The target is an antitoxin. Its binding site combines a largely hydrophobic helical face with neighbouring strands and loops.

Target sequence: MDVVTYSDARAQLKSVMDRAIHDKQEVVVTRKKGESVVVVSLETWNAVNETLHLLSTPNNASRLRASIAQLDAGTGEERELPE

The starting design is a helical minibinder of 86 residues: QRVLDLLQSLGPNMVLTFFEQLYARAAELFSEEDRKEYERLKRRAERIERRYMRGEVDEELEREYEELIREQARFIERMIELARSQ

All structures and binding effects described here come from computation, and none is an experimental measurement. Every mutation is in the binder, and each mutant is built from the running best and compared with it.

## Leu22Ala, Arg25Ser and Ile76Gln

Leu22 rests on target Leu55, Arg25 on target Leu52, and Ile76 just grazes Leu55. What do Leu22Ala, Arg25Ser and Ile76Gln do together?

They are predicted to be severely damaging, and the binder can no longer be placed reliably. Stripping nonpolar cover from the target leucines is a likely cause, though no single mutation can be blamed.

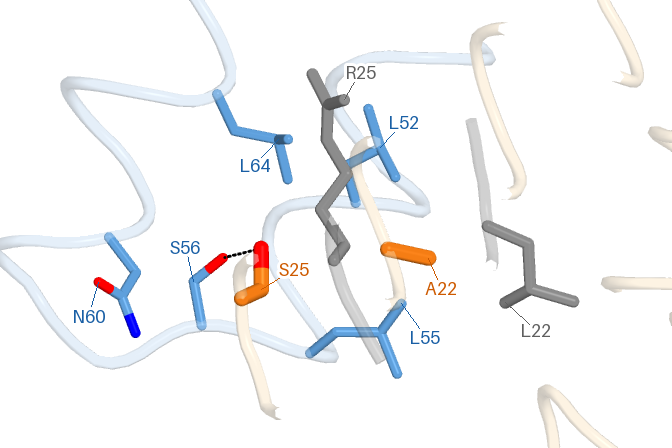
Arg25Ser and Leu22Ala, with old side chains gray, new ones orange and target residues, including Leu52 and Leu55, blue. These views use one predicted model apiece and draw its polar contacts as dashes; the text follows the consensus of the predictions, so the two can differ.

## Ala83Val

Ala83, in the fourth helix, lies against target Leu55. How does Ala83Val fare?

The prediction is that it is damaging. Valine still meets Leu55, but contacts shift elsewhere, and binder Glu28 loses its salt bridge to target Arg63. The branched side chain may nudge the binder into a poorer fit.

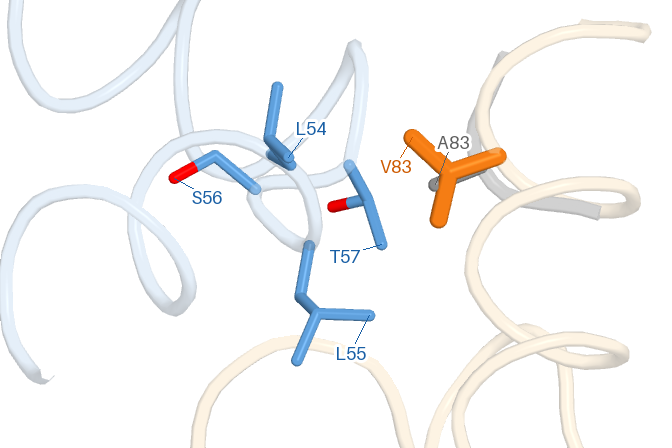
Ala83Val beside target Leu54, Leu55, Ser56 and Thr57.

## Thr17Ile

Thr17, in the second helix, has no lasting contact with the target. Does Thr17Ile matter?

It is predicted to be advantageous and is carried forward. Isoleucine makes no lasting contact either, while binder Asn13 gains a hydrogen bond to target Glu26 and binder Met14 loses its packing there. These contacts do not explain the gain; isoleucine may simply suit the helix better.

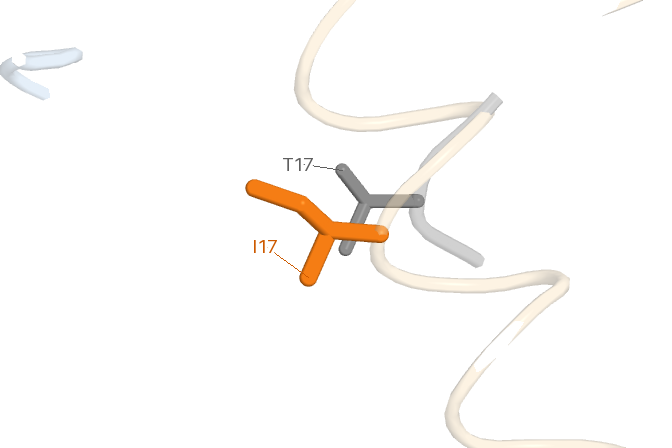
Thr17Ile, with no target residue near enough to draw.

## Pro12Ile, Arg25Leu and Met53Val

Pro12 touches target Met1, Arg25 target Leu52 and Leu55, and Met53 target Met1 and Val28. What follows from Pro12Ile, Arg25Leu and Met53Val?

The combination is predicted to be damaging. Ile12 keeps its contact and Leu25 adds target Asn60 and Leu64, but Val53 loses touch with the target. That loss may contribute, although the three effects cannot be separated here.

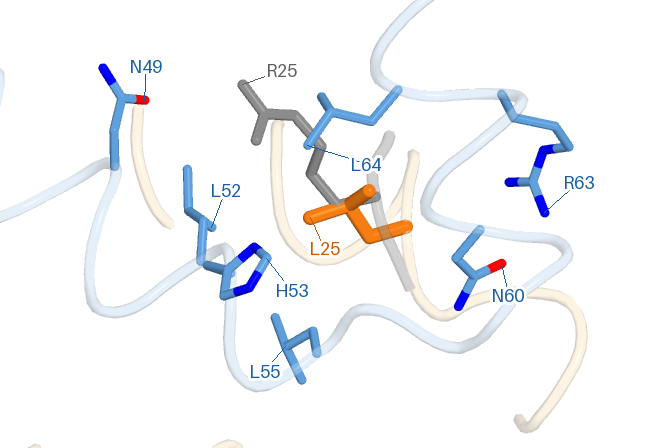
Arg25Leu among target Leu52, Leu55, Asn60 and Leu64.

## Phe18Ile, Arg25Met and Ala26Gly

Phe18 sits on target Val48, Thr51 and Leu52, Arg25 on target Leu52 and Leu55, and Ala26 brushes Leu55. What about Phe18Ile, Arg25Met and Ala26Gly?

This mutant is predicted to be highly damaging and yields no dependable complex. The missing aromatic ring and a helix-loosening glycine are both plausible causes.

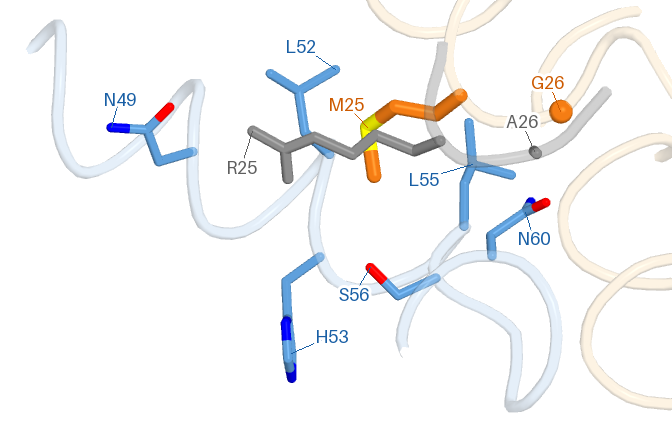
Arg25Met and Ala26Gly near target Leu52, Leu55 and Ser56.

## Phe18Gly

What does Phe18Gly do alone, replacing the ring that spans target Val48, Thr51 and Leu52?

It is predicted to be severely damaging, leaving the binder's position uncertain. Glycine offers no side chain and favors helices poorly, so phenylalanine probably supplies both central packing and helical support.

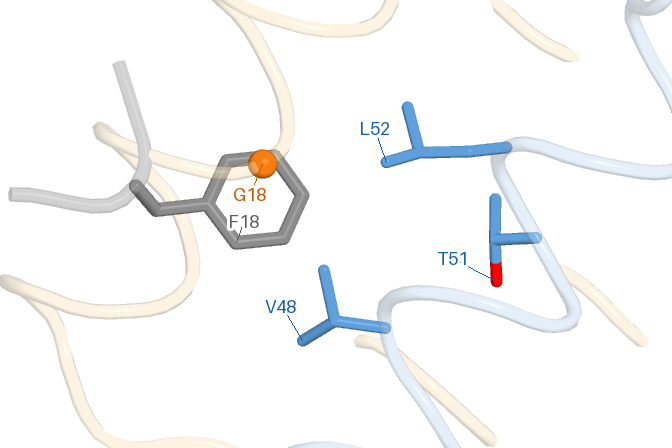
Phe18Gly opposite target Val48, Thr51 and Leu52.

## Ser9Tyr, Arg25Phe and Gln86His

Ser9 skims target Lys24, Arg25 leans on target Leu52 and Leu55, and Gln86 scarcely reaches target Thr57. How do Ser9Tyr, Arg25Phe and Gln86His turn out?

Together they are predicted to be strongly damaging. Tyr9 settles against target Lys24 and Thr44, but Phe25 keeps only Leu52 and His86 has no persistent partner. These modest changes do not account for so large a drop.

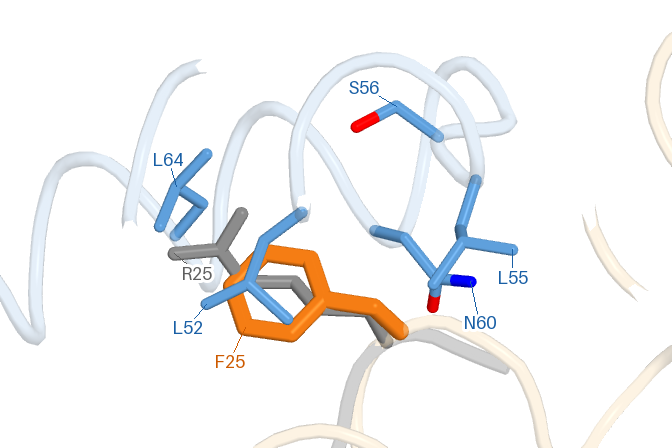
Arg25Phe near target Leu52 and Leu55, with the old binder laid onto the new pose.

## Asn13Ile

Asn13 touches target Val38 and hydrogen-bonds to target Glu26 through both backbone and side chain. What happens with Asn13Ile?

It is predicted to be tolerated, with no clear change, and is not kept. Isoleucine retains the backbone bond and Val38 and adds target Met1 and Val28. The extra packing may be offset by the cost of fitting a branched side chain.

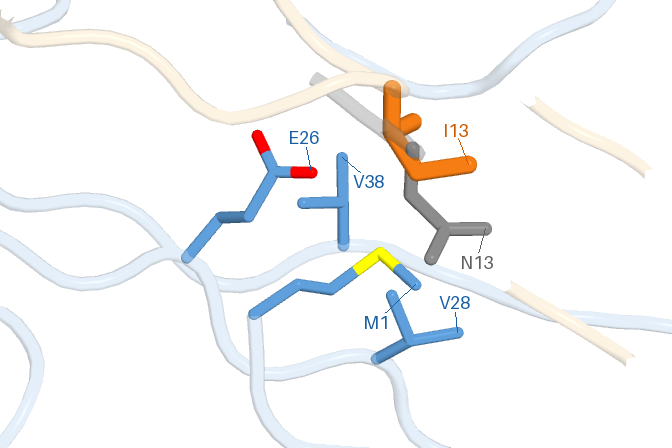
Asn13Ile with target Met1, Glu26, Val28 and Val38.

## Asn13Ala

And if the same asparagine, set against target Glu26 and Val38, undergoes Asn13Ala?

This mutation is predicted to be advantageous and joins Thr17Ile in the running best. Alanine preserves the backbone bond and the Val38 contact, and binder Met14 again lies against Glu26. The side-chain hydrogen bond appears dispensable, and a small, helix-friendly residue may seat this segment better.

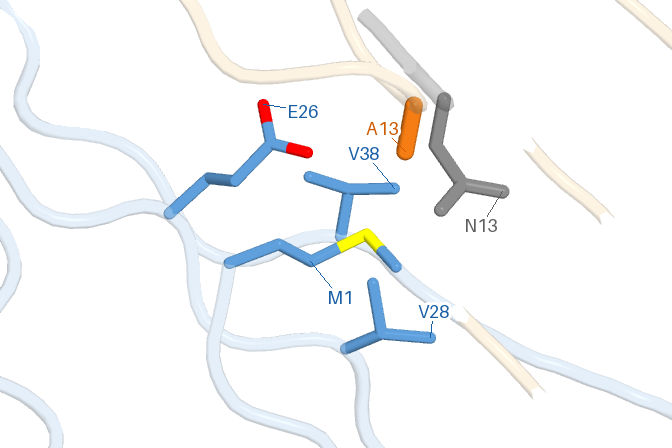
Asn13Ala with target Met1, Glu26, Val28 and Val38.

## Tyr23Lys

Tyr23, in the second helix, does not consistently touch the target. What is the effect of Tyr23Lys?

It is predicted to be neutral and is left behind. Lysine also stays off the target. The salt bridge from binder Glu28 to target Arg63 disappears, suggesting that it contributes little.

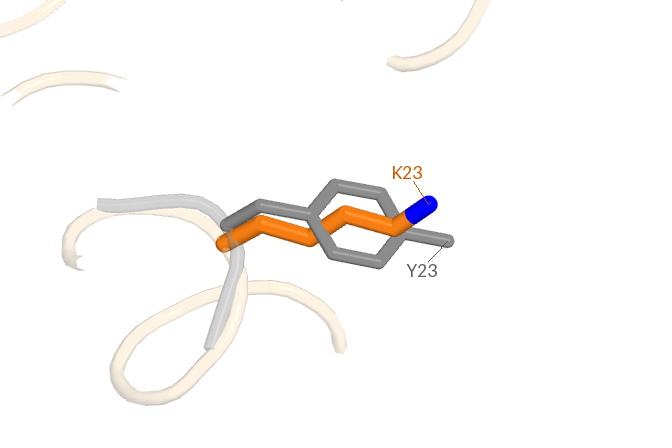
Tyr23Lys, with no target residue close enough to show.

## Val3Lys

Val3, in the first helix, lightly brushes target Thr51. Where does Val3Lys lead?

The mutation is predicted to be tolerated, and the running best stands. Lysine rests against Thr51, probably through its hydrocarbon stem, but this peripheral contact brings no evident gain.

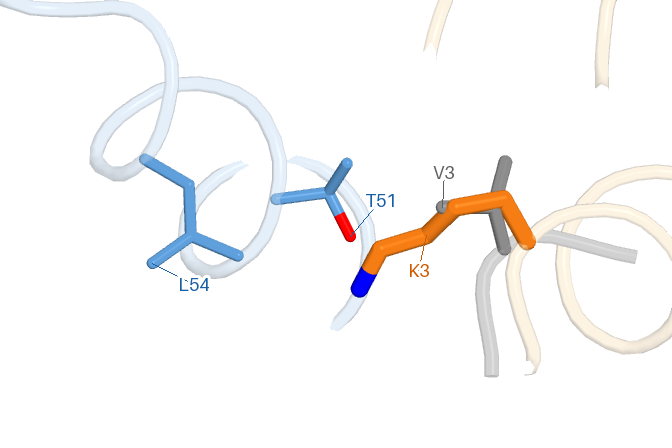
Val3Lys beside target Thr51 and Leu54.

## Glu28Asp

Glu28, in the second helix, pairs with target Arg63. Does the shortening in Glu28Asp make a difference?

Hardly any: it is predicted to be tolerated and is not adopted. Aspartate keeps the negative charge and the salt bridge, so either acid seems to serve.

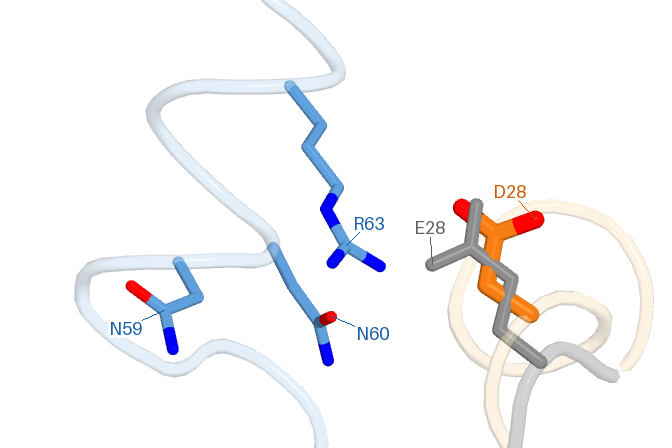
Glu28Asp near target Asn59, Asn60 and Arg63.

## Gln86His

In the running best, the terminal Gln86 lies against target Thr57. What does Gln86His do by itself?

The predicted effect is neutral, and glutamine stays. Histidine holds no steady contact, which suggests that the binder's tip matters little.

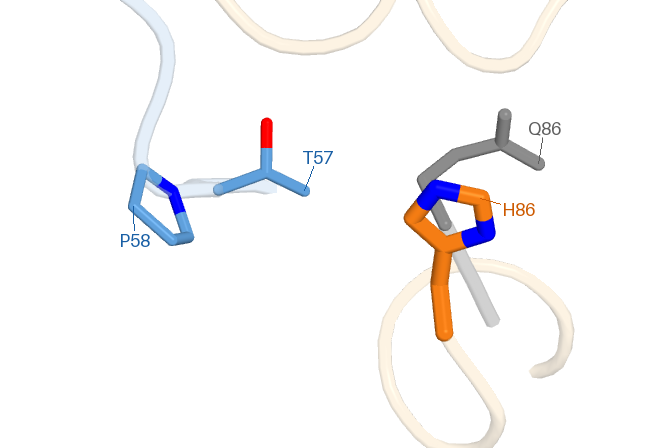
Gln86His near target Thr57 and Pro58.

## Gln21Met, Met53Ile and Ala83Arg

Gln21 meets target Leu52, Met53 covers target Met1, Val3 and Val28, and Ala83 touches target Leu55. What comes of Gln21Met, Met53Ile and Ala83Arg?

The set is predicted to be advantageous, and all three enter the running best. Met21 reaches target Trp45 as well as Leu52, and Arg83 lies on Leu55 while hydrogen-bonding to its backbone. Ile53 keeps only Val28, and binder Glu28 loses its salt bridge. Better coverage of the target helix may explain the gain, but no mutation can be credited alone.

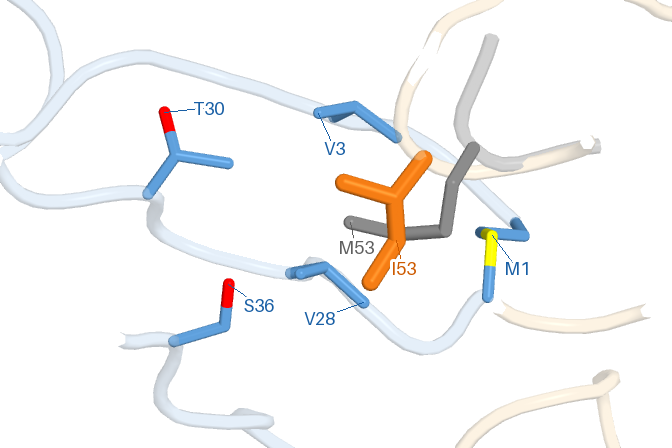
Met53Ile facing target Met1, Val3 and Val28.

## Arg25Glu

Arg25 now rests on target Leu52 alone. How does the charge reversal Arg25Glu play out?

It is predicted to be tolerated, without displacing the running best. Glutamate trades the Leu52 contact for a hydrogen bond to target Ser56, so positive charge seems unnecessary here.

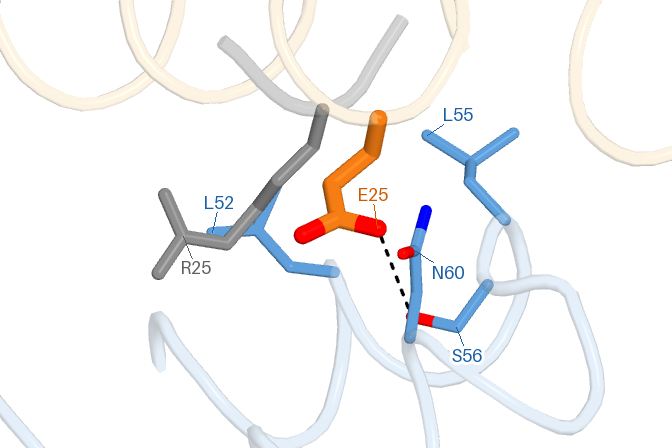
Arg25Glu near target Leu52, Leu55, Ser56 and Asn60.

## Arg25Leu

What if that arginine, lying on target Leu52, is instead changed by Arg25Leu alone?

The mutant is predicted to be damaging, even though leucine touches target Leu52, Leu55 and Asn60 and its backbone hydrogen-bonds to Asn60. The contacts do not explain this. Since glutamate is tolerated, the position may prefer a polar end that can face water.

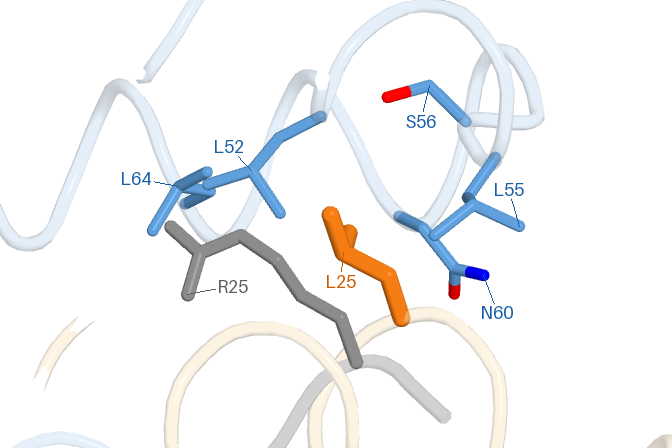
Arg25Leu beside target Leu52, Leu55 and Asn60.

## Pro12Ile

Pro12 begins the second helix and touches target Met1. What does Pro12Ile do on its own?

It is predicted to be severely damaging, with no trustworthy placement of the binder. Proline may shape the turn whose backbone bonds to target Glu26. The earlier triple mutant containing Pro12Ile still docks, however, so the severity seems to depend on the surrounding sequence.

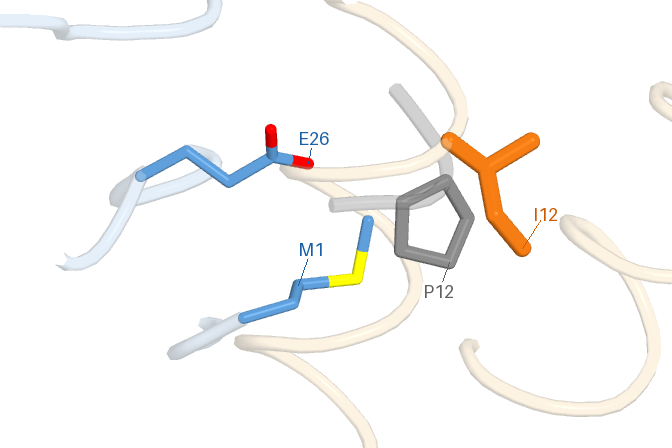
Pro12Ile near target Met1 and Glu26, with the mutant laid onto the earlier design's pose.

## Glu33Gly

Glu33, in the third helix, has no regular partner on the target. What is the result of Glu33Gly?

It is predicted to be tolerated and is not retained. Glycine makes no contact either, and any added flexibility is presumably too remote from the interface to matter.

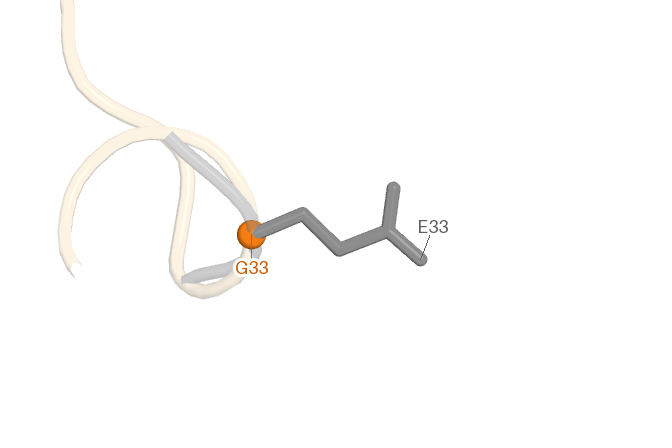
Glu33Gly, with no target residue within drawing range.

## What the target wants

The best design overall carries Asn13Ala, Thr17Ile, Gln21Met, Met53Ile and Ala83Arg. It is predicted to be a large improvement on the start, with a confidently modelled interface.

Final sequence: QRVLDLLQSLGPAMVLIFFEMLYARAAELFSEEDRKEYERLKRRAERIERRYIRGEVDEELEREYEELIREQARFIERMIELRRSQ

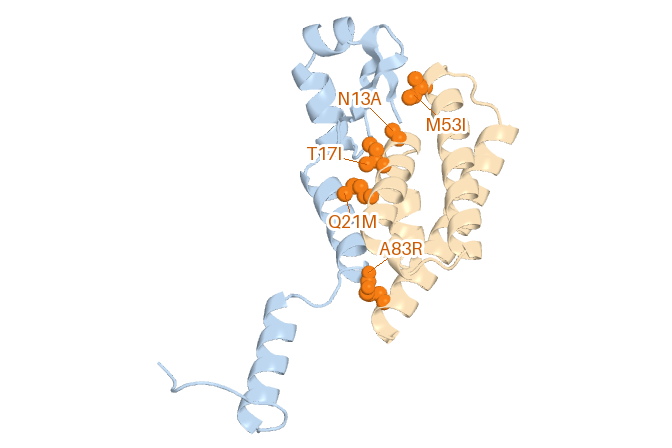
The final complex, with the target pale blue, the binder pale orange and side chains that differ from the start as orange spheres.

The predictions favor continuous hydrophobic cover along the target helix. Binder Phe18 is central, over target Val48, Thr51 and Leu52. Around it, binder Leu6, Leu10, Met14, Met21, Leu22 and Ile80 cover the face running from target Trp45 to Leu55. Binder Arg83 adds a hydrogen bond to the target backbone, though its benefit, like that of Met21 and Ile53, is seen only in combination.

Beside the strands, the favored design holds target Glu26 through the backbone of binder Gly11, Ala13 and Met14, while binder Tyr52 and Ile53 cover target Met1 and Val28. Among the residues tried in the binder, proline is preferred at position 12, small alanine at 13 and isoleucine at 17. Position 25 does best with a polar side chain of either charge, whereas positions 3, 23, 28, 33 and 86 accept the substitutions made.

The predictions argue against removing Phe18 or Pro12, placing leucine at 25 or valine at 83, and thinning the cover over target Leu52 and Leu55. They also show that added contacts alone do not make a better design.